Scientist: The target is a response regulator transcription factor from an unclassified Mesorhizobium, possibly just one domain of it.

Target sequence: MGRIQGRLRHPTVCSDREIECLKWYARGEKVKRTAEILSLSPRTVRFHLDLARAKLGAKSLAHAVAIAAERGLFFQRLF

Starting binder: SDEAAERLKSIIKTNLKALEDAGDDDDTTRRAKRALRRILEALESTSPSTIRSRRERVRSGGASKPESPRDRAIEEAIYLLLN

Colleague: All structures and binding outcomes here are computed, not measured.

Scientist: What happens in the first round, with R31L+A32I in the binder's second helix?

Colleague: Arg31 forms a salt bridge with target Glu70, and Ala32 rests against target His63. Computed binding goes down sharply, and no reliable pose emerges. Leucine cannot keep the charge pair and isoleucine may crowd the helix contact, but either substitution could be responsible.

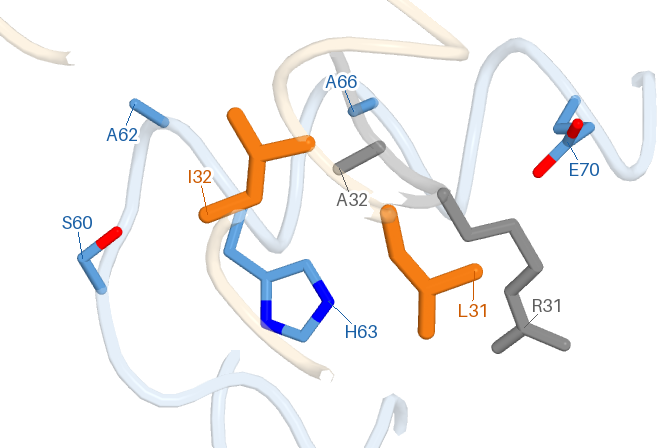
R31L+A32I near target His63, Ala66 and Glu70, with old side chains gray, new ones orange and target residues blue. Throughout, dashed lines are the polar contacts of just the one model drawn; the description keeps to bonds found in a majority of the models.

Scientist: And A63I+E75A?

Colleague: Neither Ala63, in a binder loop, nor Glu75, in the fourth helix, touches the target consistently. Predicted affinity is much higher, and this becomes the working design. Ile63 lies against target Leu78 and Phe79, and Ala75 against target Phe75. Binder Ala32, Ala35 and Lys65 also gain contacts. Nonpolar side chains probably suit this greasy end of the target, though the credit belongs to the pair.

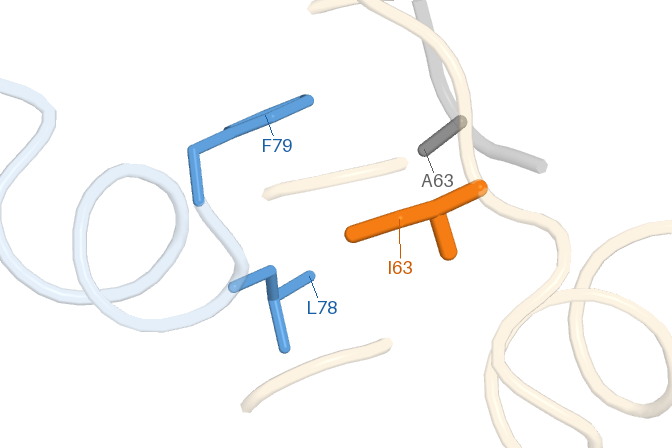
A63I beside target Leu78 and Phe79.

Scientist: What about E76M, in the fourth helix?

Colleague: Glu76 touches target Gly72, Phe74 and Phe75, and hydrogen bonds to the backbone of Phe75. Computed binding goes down steeply, leaving no trustworthy pose. Methionine may be a poor fit because it keeps a long side chain while giving up that polar bond.

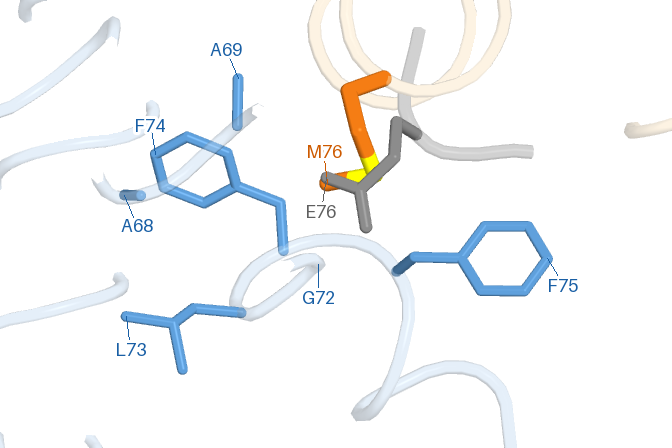
E76M near target Gly72, Phe74 and Phe75.

Scientist: How does P66L fare?

Colleague: Pro66, in the binder loop before the fourth helix, sits against target Phe75 and Phe79. With leucine, predicted affinity is far lower and the binder's placement is uncertain. Proline restricts the backbone and nestles well against aromatic rings, and leucine may reproduce neither feature.

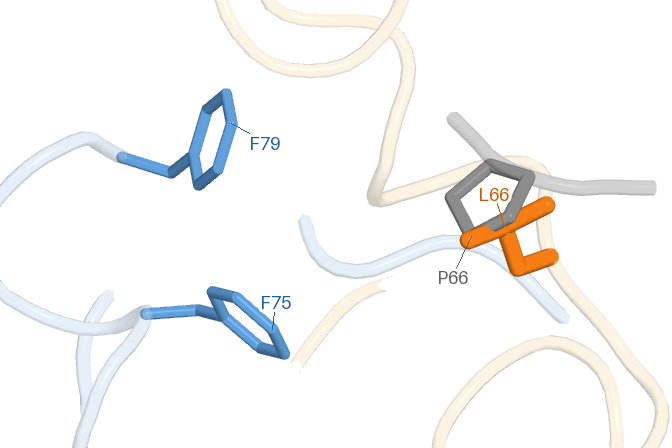
P66L beside target Phe75 and Phe79.

Scientist: What does L80A do?

Colleague: Leu80, late in the fourth helix, leans on target Lys23 and Phe74. The substitution sends computed binding far down, with no dependable pose. Alanine is presumably too short to fill the space between the lysine's hydrocarbon stem and the aromatic ring.

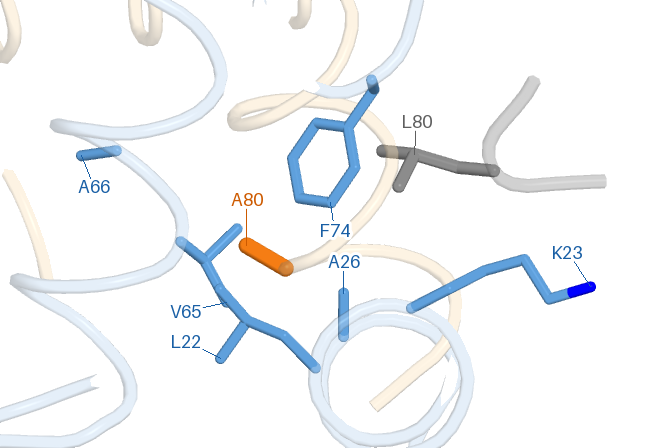
L80A laid onto the earlier pose, near target Lys23 and Phe74.

Scientist: And A22E, in the first helix?

Colleague: Ala22 has no lasting contact with the target. Computed binding goes up, so Glu22 joins the working design. It hydrogen bonds to target Ser60, and its negative charge may also suit nearby target Lys59. Elsewhere, binder Glu76 gains target Ala69, while binder Ala32 and Tyr79 lose target Ala66 and Ile19, respectively.

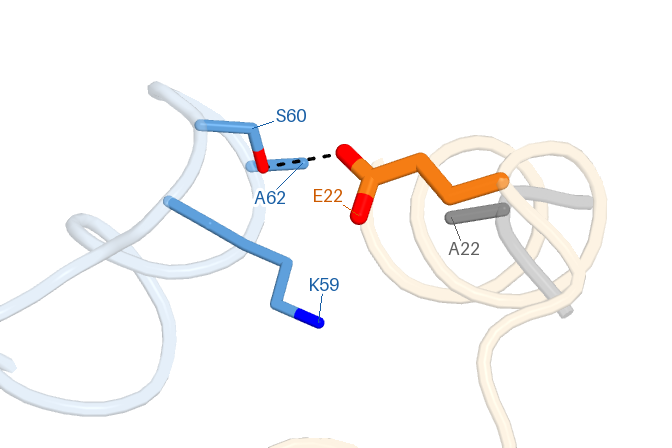
A22E near target Lys59, Ser60 and Ala62.

Scientist: What comes of E76T?

Colleague: Binder Glu76 now touches target Ala69, Gly72, Phe74 and Phe75, still bonding to the Phe75 backbone. Predicted affinity is higher, and the working design takes on threonine. Thr76 contacts only target Phe74, while binder Asn15, Thr28 and Ala32 gain target Ala62, Ile67 and Ala66, respectively. Some contacts vanish, including the bond from binder Glu22 to target Ser60. Given the methionine result, a compact side chain may let the helices settle better.

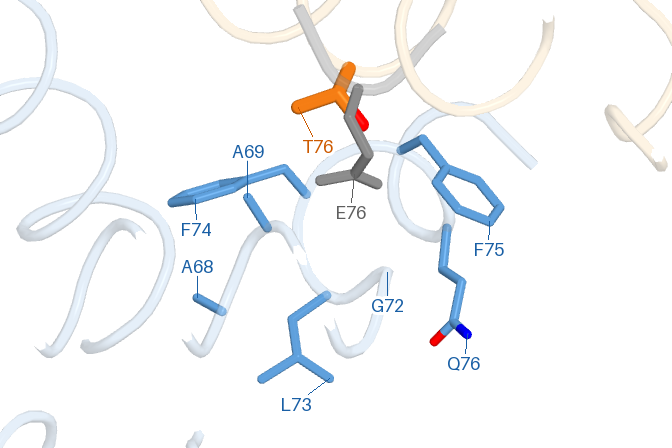
E76T near target Gly72, Phe74 and Phe75.

Scientist: How about V58P, in the third helix?

Colleague: Val58 rests on target Leu78. Computed binding goes a long way down, and no convincing pose is found. Proline lacks the amide hydrogen that a helix needs, so it probably distorts the segment facing that leucine.

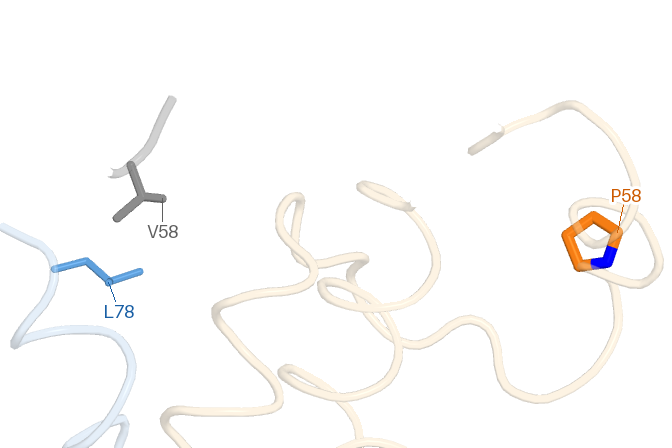
V58P laid onto the earlier pose, beside target Leu78.

Scientist: What does N15V+R72E change?

Colleague: Asn15, in the first helix, touches target Ala62, and Arg72, in the fourth, touches target Phe75. Predicted affinity is about the same, so the working design stands. Both new residues keep those partners, while binder Ile11 moves from target Arg27 to Ala26 and Gly28. A positive charge at binder position 72 seems unnecessary, although the two substitutions could offset each other.

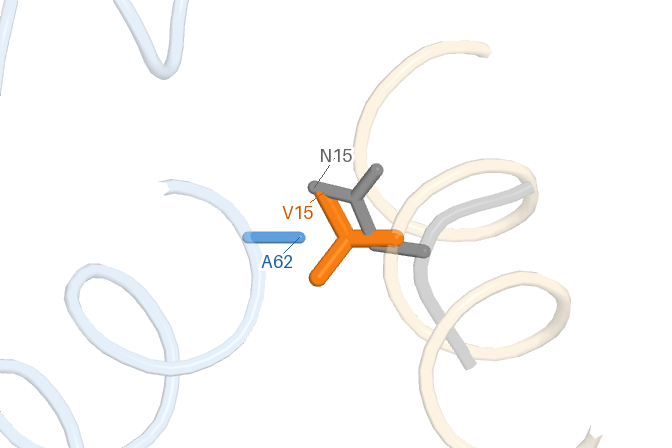
N15V beside target Ala62.

Scientist: And K65P?

Colleague: Lys65, in the binder loop, lies against target Phe79. Computed binding is essentially unchanged, and the substitution is not kept. Pro65 meets the same ring, suggesting that the contact depends on hydrocarbon surface more than charge, and that the loop accommodates proline here.

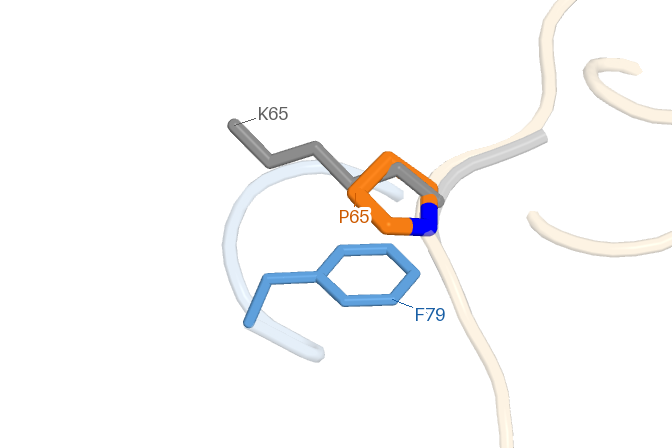
K65P beside target Phe79.

Scientist: What happens with S64R+N83M?

Colleague: Ser64, in the same loop, only grazes target Phe79, and Asn83, the binder's terminal residue, hydrogen bonds to target Arg27. Predicted affinity comes out much lower. Arg64 still just brushes Phe79, while Met83 lies against target Lys23, Trp24 and Arg27 and bonds to Arg27 through its backbone. This added contact doesn't explain the drop, and neither substitution can be singled out.

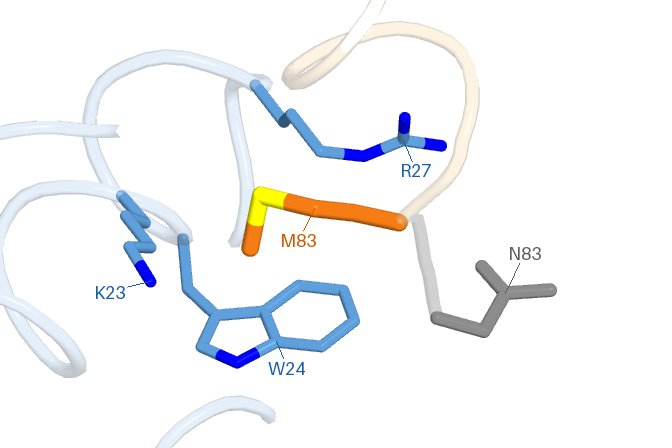
N83M near target Lys23, Trp24 and Arg27.

Scientist: What about L80I?

Colleague: Binder Leu80 touches target Lys23 and Phe74, and its backbone hydrogen bonds to target Arg27. Computed binding goes down heavily. Ile80 keeps Phe74 and the backbone bond but loses Lys23, and contacts along the binder's first two helices rearrange. Isoleucine branches closer to the backbone, so this site probably needs leucine's shape as well as its nonpolar character.

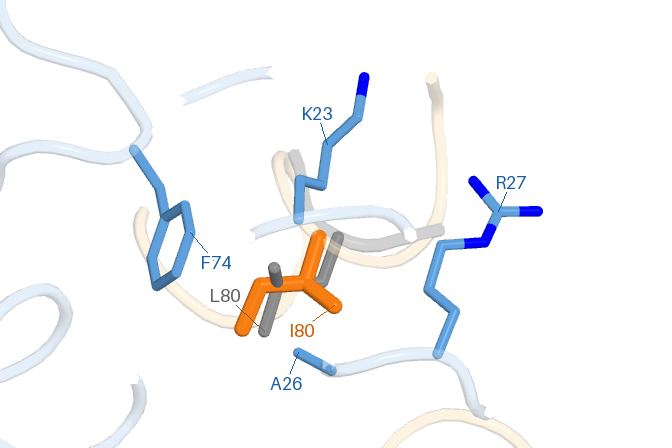
L80I near target Lys23, Arg27 and Phe74.

Scientist: How does A32F+L82M turn out?

Colleague: Ala32, in the second helix, sits against target Ala66 and Ile67, and the backbone of Leu82, in the binder's tail, bonds to target Lys23 and Arg27. Predicted affinity is far lower. Phe32 meets target Val65, Ala66 and Ala69, Met82 hardly reaches Arg27, and binder Thr29 loses its hydrogen bond to target His63. The ring may pry the helices apart, but the loosened tail could matter as much.

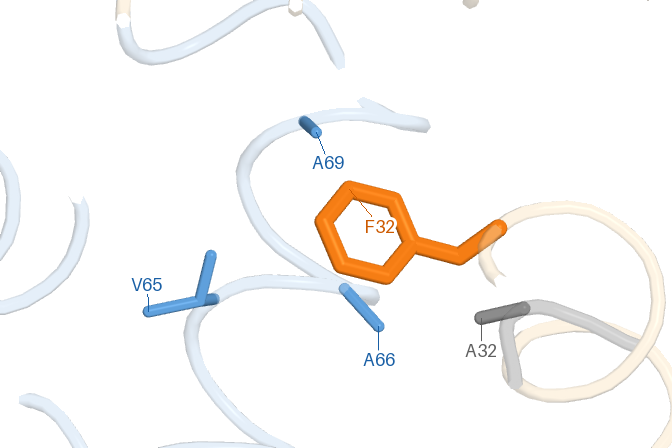
A32F near target Val65, Ala66 and Ala69, with the old binder laid onto the new pose.

Scientist: And P66I?

Colleague: Binder Pro66 contacts both target Phe75 and Phe79. Down goes computed binding, by a wide margin. Ile66 retains only Phe75 and the pose shifts, with binder Thr28 and Arg31 no longer resting on target Ile67 and Glu70. As with leucine, a nonpolar side chain seems unable to replace proline's geometry.

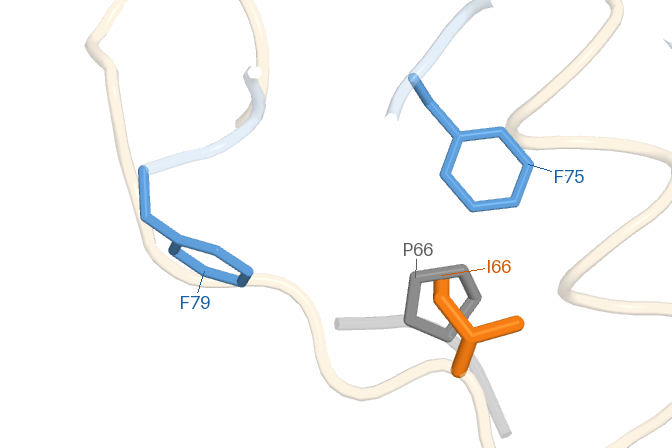
P66I beside target Phe75 and Phe79.

Scientist: What is the effect of R72M?

Colleague: Arg72, in the fourth helix, lies against target Phe75. Predicted affinity is lower. Met72 touches the same ring, so the contacts offer no explanation. Since glutamate was tolerated alongside N15V, this position may prefer a polar tip of either charge.

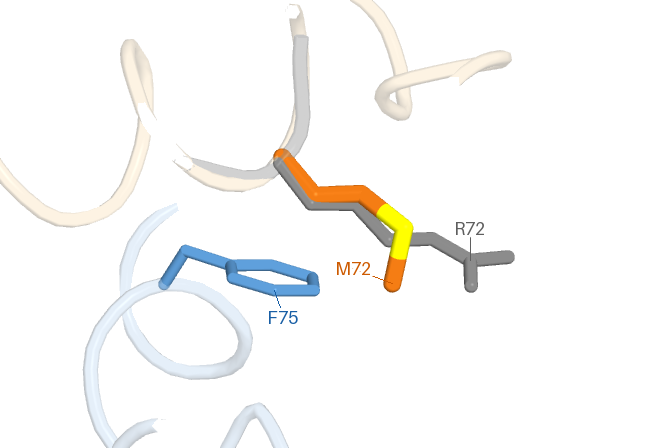
R72M beside target Phe75.

Scientist: How about T28S, in the second helix?

Colleague: Thr28 touches target Ile67. Computed binding holds about level, and the working design keeps threonine. Ser28, lacking the methyl group, makes no regular contact. Binder Thr29 also loses its bond to target His63, while binder Arg7 gains target Gly28. The lost contacts appear to be minor, or else compensated.

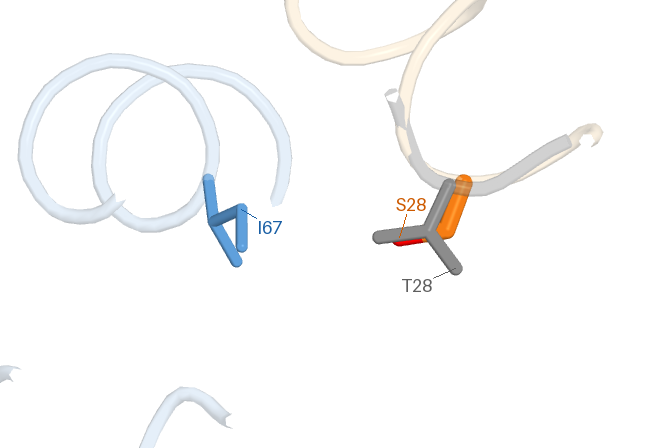
T28S beside target Ile67.

Scientist: And P66M?

Colleague: The starting point is again the binder's loop proline against target Phe75 and Phe79. Methionine leaves predicted affinity much lower. Met66 holds neither ring consistently, and binder Thr28 and Ala32 lose target Ile67 and Ala66. Together with leucine and isoleucine, this suggests that proline's rigid ring sets the loop's position.

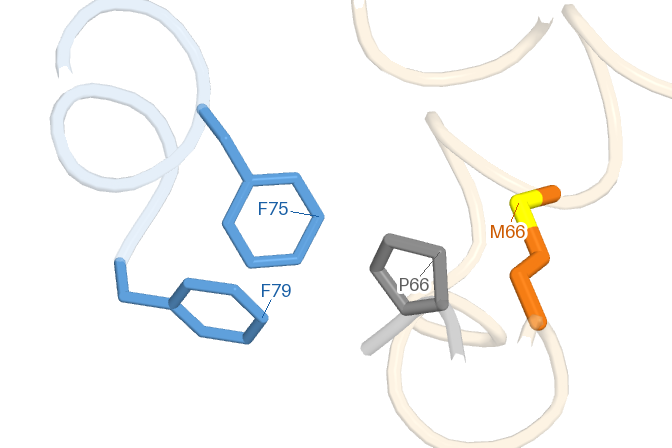
P66M near target Phe75 and Phe79.

Scientist: What does Y79F+L80E do, in the fourth helix?

Colleague: Tyr79 contacts target Lys23, Phe74, Arg77 and Leu78. Leu80 shares Lys23 and Phe74, and its backbone bonds to target Arg27. Computed binding goes down drastically, with no credible pose. Placing a charge against Phe74 is a likely cause, given the other results at binder position 80, but the loss of tyrosine's hydroxyl isn't tested separately.

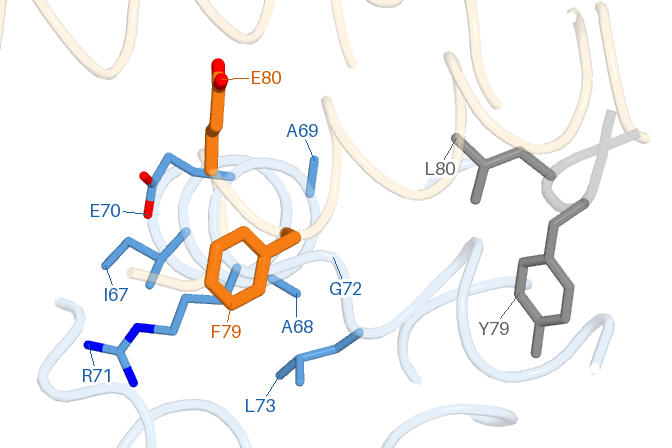
Y79F+L80E laid onto the earlier pose, with target Ile67 through Leu73 drawn.

Scientist: Which design is best overall?

Colleague: The one carrying A22E+A63I+E75A+E76T. Its predicted affinity is far higher than the starting binder's, and its interface is modelled with confidence.

Final sequence: SDEAAERLKSIIKTNLKALEDEGDDDDTTRRAKRALRRILEALESTSPSTIRSRRERVRSGGISKPESPRDRAIATAIYLLLN

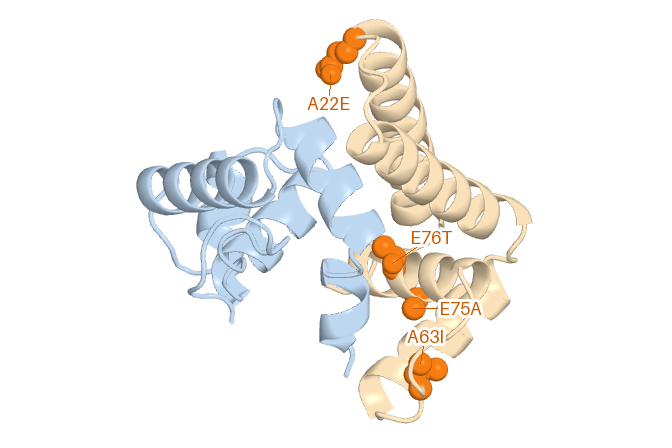
The final complex, with the target pale blue, the binder pale orange and side chains that differ from the start as orange spheres.

Scientist: So what does this target want from a binder?

Colleague: The predictions favor close nonpolar cover of the target's Phe74, Phe75, Leu78 and Phe79. On the binder, that means Val58, Pro66, Tyr79 and Leu80, along with Ile63 and Ala75, which helped as a pair. Proline at 66 and leucine at 80 outdo every replacement tried. Position 76 does best with compact threonine, and 72 seems to prefer a polar tip.

Against the target helix running from Ala62 to Glu70, the favored designs keep a small Ala32 and the salt bridge from Arg31 to Glu70, though neither was changed alone. Binder Glu22 helped when introduced, even if its hydrogen bond doesn't persist. At the other edge, the binder's residues 80 to 83 hydrogen bond to target Arg27, largely through their backbone. Binder positions 28 and 65 allow some variation.

The predictions argue against proline at binder position 58, methionine at 72 or 76, and shrinking or reshaping Leu80. More tentatively, they disfavor bulk at 32 and charge at 80. Extra hydrophobicity appears useful only where the side chain's shape fits.